Target, ubiquitin-like protein 5: MRTSNAEAAFTLWPLFQNLNTRGACCCDLPQVTMLEITCNDRLGKKVRVKCNPSDTIGDLKKLIAAQTGTKWDKIVLKKWYTIFKDHVTLEDYEIHDGQNLELYYQ

Starting nanobody (the binder), numbered sequentially along the chain: EVQLVESGGGLVQTGDSLRLSCAASGSYDSRYIMAWFRQAPGKQRELVARVTGRGRTNYADFAKVRFTISRDTAKQTVYLQMSSLRPEDTAVYYCAVDGNYYDYWGQGTQVTVSS

Modelled complex:
């Protein structure tokens, strides 16, 4: 049986009482569940992007474009028969942390 | 790392049905996407079907009518129900998982459809 009480491990209320917070800035920690997505092009180049589940595919393309020096609207993202549409959020597509996407240019 | 074990392959006749199973173990997460691929002799590996953690499915055109992918999250198992099998369905069928940073693959199970 795998039990995980660590799903609430990002609750930060107890940290406000820690007087030694030098290694962690508890008062300004954003409550974010970030994803790290790996996008692989046809040449084997990898682009890794941190983003939020609430971001759209269009938002993700803009982050990729910034890293690759390409135009975001020329980017096509796919995975296993799914072509991702710009206006849909990452969480609506069930894109999980660490997922690998296929990156194409049109 | 995720380990995948396929079963259910074999030799069948045209028109038969067959159910493939793939059990996942190791560092599996129910949110990972699972899929079936196949590779016929002399051809490239191709997607048959995929299923998300919430159960959303997508199929290749050749599979839309005759094949059904399903998933039992409690058993960490994905299935491929194949109906009305034809000789062109002869292939090695591979289970795959889109996991954390890596795609994981099973060793494959042979399906042979005789006329």
């Amino acid at each position: 049986m795998r039990t995980s009480n660590a799903e609430a491990a990002f609750t930060l209320w107890p940290l406000f009482q820690n007087l030694n917070t030098r290694g962690a800035c508890c008062c300004d920690l954003p409550q974010v569940t970030m994803l790290e997505i790996t996008c692989n092009d046809r040449l084997g180049k990898k682009v890794r992007v941190k983003c939020n589940p609430s971001d759209t595919i269009g938002d993700l393309k803009k982050l990729i474009a910034a890293q690759t020096g390409t135009k975001w609207d020329k980017i096509v993202l796919k995975k296993w028969y799914t072509i991702f549409k710009d206006h849909v959020t990452l969480e609506d597509y069930e894109i999980h942390d660490g997922q690998n996407l296929e990156l194409y240019y049109q | 790392e995720v380990q995948l074990v396929e079963s259910g392959g074999g030799l069948v006749q045209t028109g038969d049905s067959l159910r493939l199973s793939c059990a996942a173990s190791g560092s599996y997460d129910s949110r990972y996407i699972m899929a079936w691929f196949r590779q016929a002799p002399g051809k490239q590996r191709e997607l048959v079907a995929r299923v998300t953690g919430r159960g959303r499915t997508n199929y290749a055109d050749f599979a839309k009518v005759r094949f059904t992918i399903s998933r039992d999250t409690a058993k960490q198992t994905v299935y491929l129900q194949m109906s009305s099998l034809r000789p062109e369905d002869t292939a090695v069928y591979y289970c795959a998982v889109d996991g954390n940073y890596y795609d994981y693959w099973g060793q494959g199970t042979q399906v042979t459809v005789s006329s």

All structures and binding effects here are computed estimates that only experiments could confirm.

## Variant 1: R54S + D98E + D103E

In the starting binder, R54 in CDR2 packed against target E94 and made a backbone hydrogen bond to it. In CDR3, D98 and D103 both formed salt bridges with target K79, and D98 also touched target W80, H96 and Q99. Swapped in together, these changes severely impaired predicted binding, and the starting design remained the incumbent. No reliable pose emerged. Glutamate keeps aspartate's charge, but its extra carbon may have misplaced the carboxylates around K79.

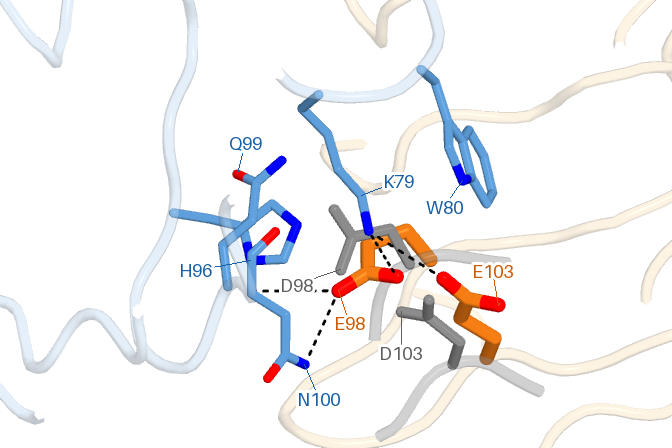
D98E + D103E near target K79, W80 and Q99, with old side chains in gray, new ones in orange and target residues in blue. These views use one predicted model apiece and draw its polar contacts as dashes; the text follows the consensus of the predictions, so the two can differ.

## Variant 2: D98S + Y101W

Binder D98 sat against target K79 and W80, while Y101 in CDR3 hydrogen-bonded to target E36 and lay on R48 and G98. The pair was a predicted gain for binding and became the incumbent. S98 traded the salt bridge for a hydrogen bond to K79 and kept its links to target H96 and Q99. W101 retained the backbone bond to target G98 and spread over E36, T38 and R48, and binder D103 gained a hydrogen bond to target N100. The broader indole plausibly covered these strand residues better, though neither swap was tested alone.

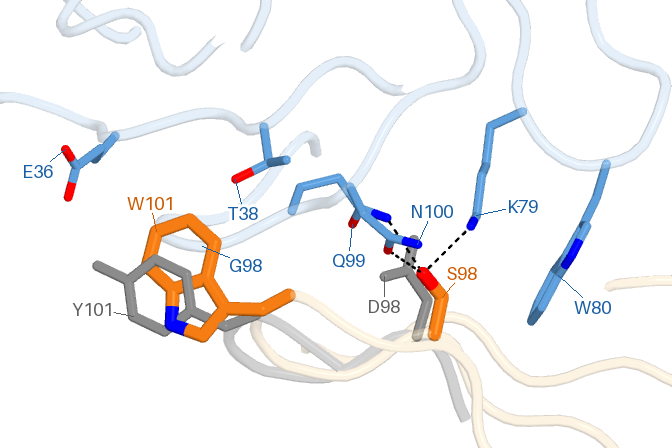
D98S + Y101W among target E36, T38, K79, W80 and Q99.

## Variant 3: Y32D + G53A

Binder Y32 in CDR1 rested on target H96, and the backbone of G53 in CDR2 hydrogen-bonded to target E94. With these swaps, binding would probably be badly compromised. D32 hydrogen-bonded to H96, but A53 only grazed E94, and binder W101 stopped packing on target G98. One new polar bond may have been poor compensation for an aromatic ring, and the CDR2 turn may need glycine's flexibility.

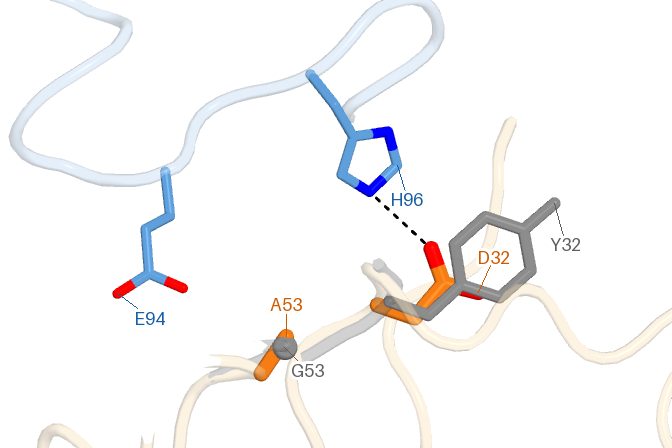
Y32D + G53A beside target E94 and H96.

## Variant 4: Y32N + I33A + W101Y

Binder Y32 and I33 in CDR1 packed on target H96 and W80 respectively, and W101 covered target E36, T38, R48 and G98. Placed in the incumbent, the trio seemed unfavorable to predicted binding. N32 and A33 scarcely reached their partners, and Y101 kept only T38 and R48. All three side chains shrank, so lost packing likely outweighed the few contacts gained elsewhere in CDR3.

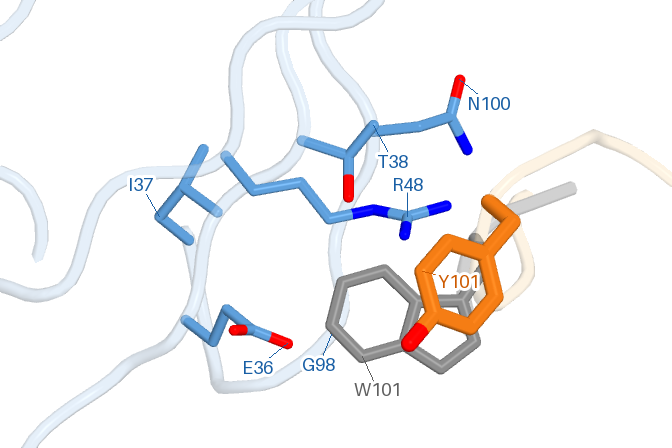
W101Y near target E36, T38, R48 and G98.

## Variant 5: S98G + D103Q

Binder S98 hydrogen-bonded to target K79, H96 and Q99, while D103 paired with K79 and touched target W80 and N100. For predicted binding, the combination was highly detrimental. The complex could not be modelled with confidence. Removing both a hydroxyl and a negative charge probably left the lysine without a good partner.

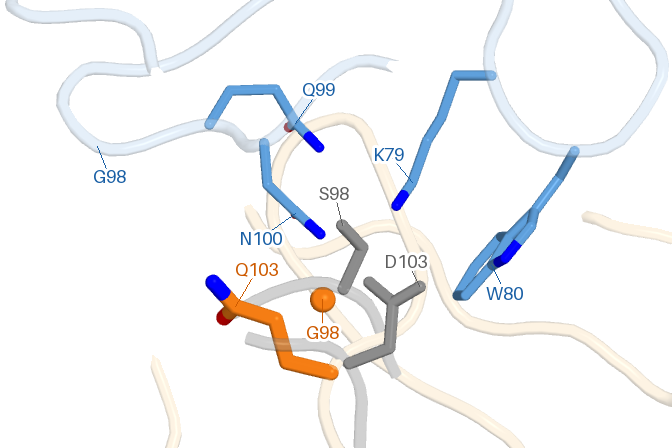
S98G + D103Q, overlaid on the earlier design's pose, near target K79, W80 and Q99.

## Variant 6: M34F + N58T + V97L

Binder M34 in CDR1 and V97 in CDR3 only brushed target W80, as N58 in CDR2 did target T82. Introduced into the incumbent, these swaps sharply weakened predicted binding. F34 and L97 remained marginal, and T58 had no lasting contact, which does little to explain the drop. Positions 34 and 97 probably face into the nanobody, where extra bulk could shift the neighbors that hold W80.

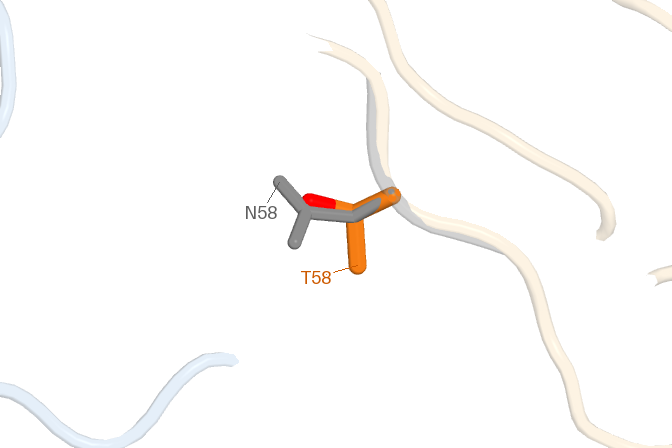
N58T, with the old binder overlaid on the new pose and no target residue near enough to draw.

## Variant 7: R54I + S98T

Binder R54 contacted target E94, and S98 hydrogen-bonded to target K79, H96 and Q99. This pair amounted to a large predicted loss. I54 preserved both the packing and the backbone bond to E94. T98 packed on target W80 and Q99 but made none of serine's hydrogen bonds, and binder Y32 left H96. Threonine's branch may have fitted this site poorly, although losing a positive charge near E94 could also have mattered.

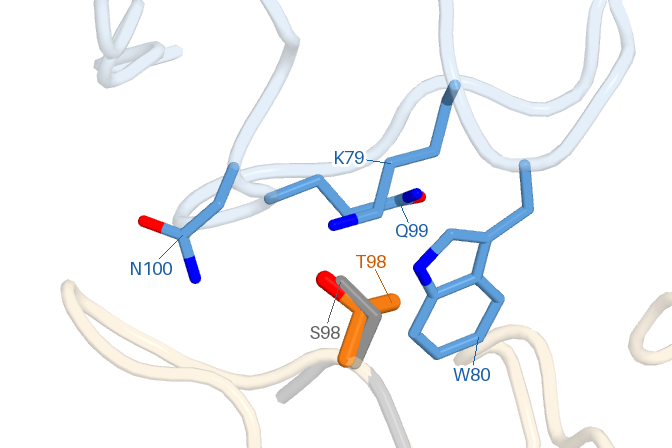
S98T, with the old binder overlaid on the new pose, near target K79, W80 and Q99.

## Variant 8: G53K + D103F

Binder G53 offered its backbone to target E94, and D103 formed a salt bridge with target K79. If both swaps were made, binding would be expected to suffer greatly. No dependable pose was found. Lysine might seem to complement E94, but it may have strained the turn, while phenylalanine could not balance the charge of K79.

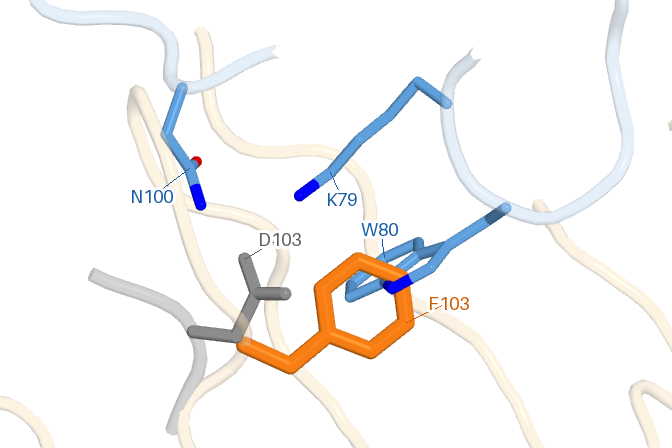
D103F, overlaid on the earlier design's pose, near target K79, W80 and N100.

## Variant 9: G99S + D103E

Binder G99 in CDR3 lightly touched target H96, G98 and N100, while D103 engaged target K79, W80 and N100. In the incumbent, these swaps appeared strongly unfavorable to computed binding. The binder's placement was uncertain. As in variant 1, D103E accompanied a steep decline, suggesting that length matters here as well as charge, though G99S may have contributed.

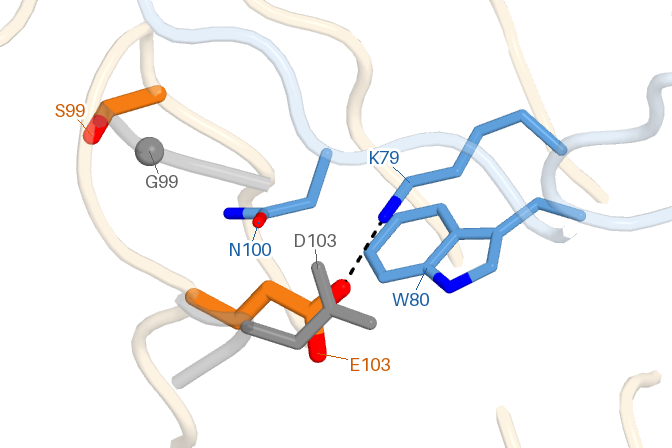
G99S + D103E near target K79, W80 and N100.

## Variant 10: S98A + N100Q + Y102W

Binder S98 hydrogen-bonded to target K79, H96 and Q99. Further along CDR3, binder N100 skimmed target H96, D97 and G98, and Y102 skimmed target N100. As far as predicted binding went, the set was very detrimental. It yielded no trustworthy pose. Losing the serine hydroxyl was a plausible cause, but the two larger side chains could also have disturbed the loop.

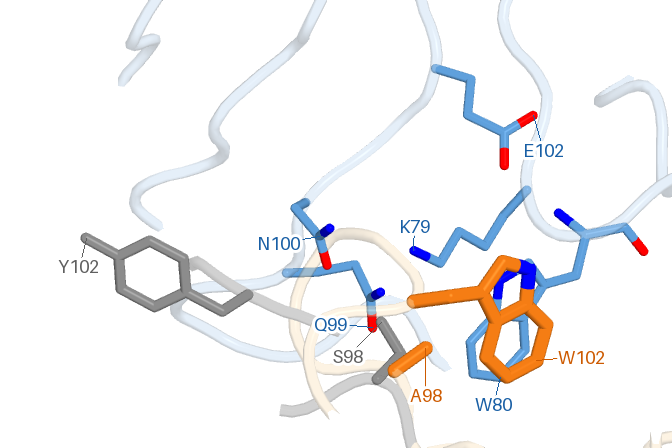
S98A + Y102W, overlaid on the earlier design's pose, near target K79, W80, Q99 and N100.

## Variant 11: N100H + Y102A

Binder N100 and Y102 made only glancing contacts, with target H96 to G98 and target N100 respectively. Swapping them left predicted binding about the same, and variant 2 stayed the incumbent. H100 packed on target G98, while A102 remained peripheral. Shedding a whole ring at no apparent net cost suggested that position 102 contributed little.

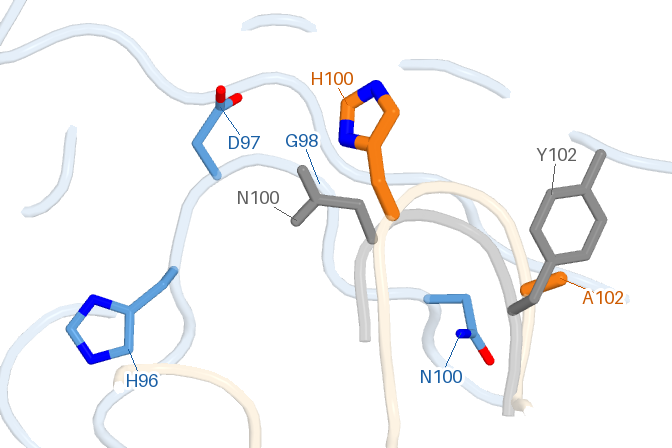
N100H + Y102A near target H96, D97, G98 and N100.

## Variant 12: R31H + T52G + Y102L

Binder R31 in CDR1 lay against target H96, T52 in CDR2 packed on and hydrogen-bonded to target E94, and Y102 hardly met target N100. Together the swaps were a major loss for modelled binding. H31 and G52 kept only faint contact, and L102 stayed marginal. Binder R54 and R56 picked up contacts with target E91 and Y93, but these apparently could not replace the hold on E94 and H96.

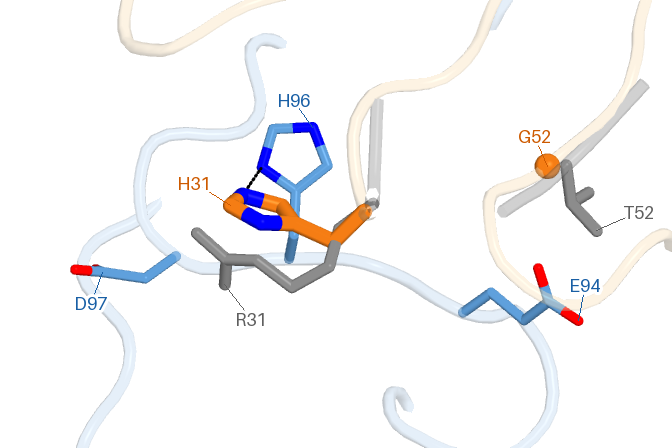
R31H + T52G near target E94, H96 and D97.

## Variant 13: G53Y + W101Y + D103N

Binder G53 bonded to target E94, W101 spanned target E36, T38, R48 and G98, and D103 paired with target K79. With this trio, binding would probably be much poorer. Y53 lost the backbone bond, Y101 held only G98, and N103 made a neutral hydrogen bond in place of the salt bridge. Three anchors were eroded at once, so the cost could not be assigned to one.

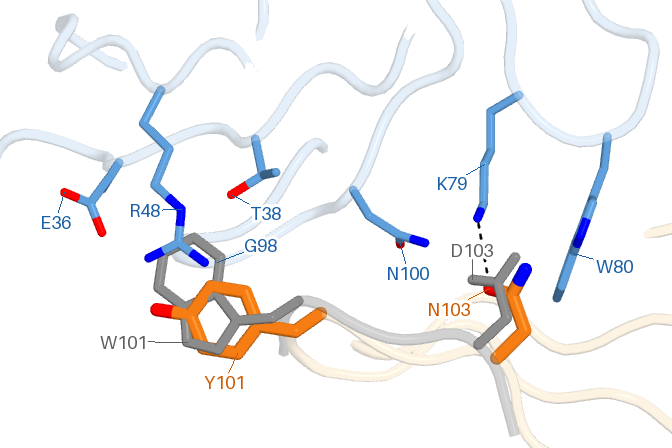
W101Y + D103N among target E36, T38, R48, K79 and W80.

## Variant 14: S98D + G99R + Y102K

Binder S98 hydrogen-bonded to target K79, H96 and Q99, whereas G99 and Y102 sat at the fringe, near target G98 and N100. The combination seemed favorable to predicted binding and became the incumbent, with W101 carried along. D98 restored the salt bridge to K79 and hydrogen-bonded to target Q99 and the backbone of target N100. Binder Y32 and N100 gained hydrogen bonds to the backbones of target D97 and G98 respectively, while D103 lost its bond to target N100. R99 and K102 made little contact, so any help from them was probably indirect, through loop shape or overall charge.

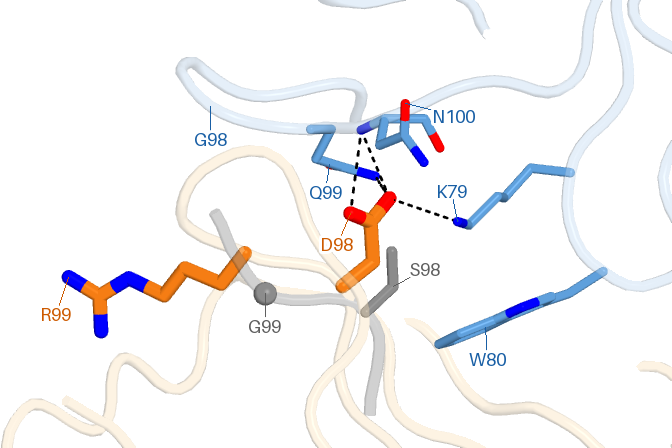
S98D + G99R near target K79, W80, G98, Q99 and N100.

## Variant 15: Y32K + R50N + D98W

Binder Y32 lay across target H96, D97 and Q99. R50 in CDR2 packed on target W80 and hydrogen-bonded to T82, and D98 paired with target K79. For computed binding, these swaps were severely detrimental. No convincing pose was obtained. Tryptophan was probably too bulky for the polar site at 98, and the other swaps may have loosened the packing on H96 and W80.

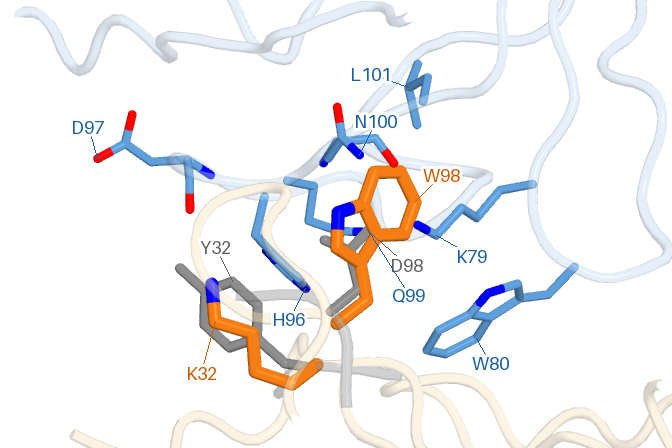
Y32K + D98W, overlaid on the earlier design's pose, near target K79, W80, H96 and Q99.

## Variant 16: Y59M + D98N + W101L

Binder Y59 in CDR2 had no persistent target contact, D98 formed a salt bridge with target K79, and W101 covered target E36 to T38, R48 and G98. Swapped into the incumbent, the changes greatly impaired predicted binding. M59 just grazed target Y81. N98 kept its hydrogen bonds but lost the salt bridge, and L101 no longer reached E36 or R48. A new salt bridge from binder R54 to target E94 apparently did not offset the lost charge and aromatic surface.

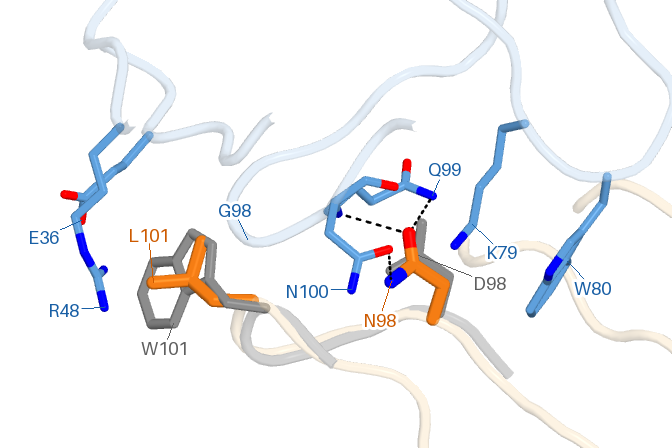
D98N + W101L among target E36, R48, K79, W80 and Q99.

## Variant 17: R54H + Y59W + D103I

Binder R54 contacted target E94, Y59 had no regular partner, and D103 paired with target K79 and packed on W80. The trio came out as a heavy predicted loss. The model gave no credible pose. Placing hydrophobic isoleucine beside the lysine was a likely cause, though the CDR2 swaps could have shared in it.

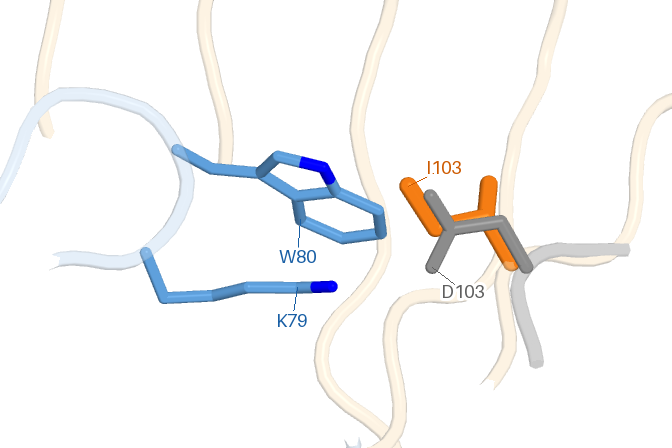
D103I, overlaid on the earlier design's pose, near target K79 and W80.

## What the predictions favor

Variant 14 was the best overall, with a confidently modelled interface and far better predicted binding than the start. Position 98 had returned to aspartate, leaving G99R + Y101W + Y102K as the net change.

Final sequence: EVQLVESGGGLVQTGDSLRLSCAASGSYDSRYIMAWFRQAPGKQRELVARVTGRGRTNYADFAKVRFTISRDTAKQTVYLQMSSLRPEDTAVYYCAVDRNWKDYWGQGTQVTVSS

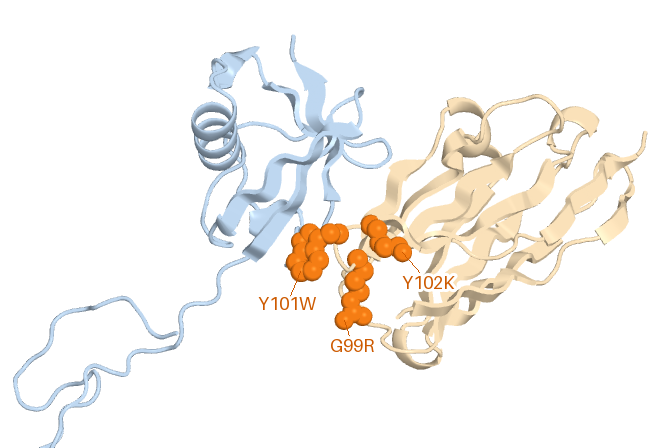
The final complex, with the target in pale blue, the binder in pale orange and the side chains that differ from the start as orange spheres.

The predictions favored a largely hydrophobic cradle for target W80, formed by binder I33, A35, F37, L47, R50 and A96. Beside it, target K79 was best served by short acidic side chains at binder 98 and 103. Serine also worked at 98, where it still hydrogen-bonded to the lysine, but every variant that replaced D103 fared far worse.

Large aromatics were favored on the flanks, with binder W101 over target E36, T38 and R48, and Y32 alongside R31 at target H96. Target E94 was held by the hydroxyl of binder T52, the backbones of G53 and R54, and the positive charge of R56. Binder 99, 100 and 102 looked the most open to change.

Since swaps always came in groups, lessons about single positions remain inferences. The predictions argued against lengthening or neutralizing D103, putting branched, bulky or nonpolar residues at 98, replacing G53, shrinking the side chains at 32, 33, 52 or 101, and adding bulk at 34 and 97.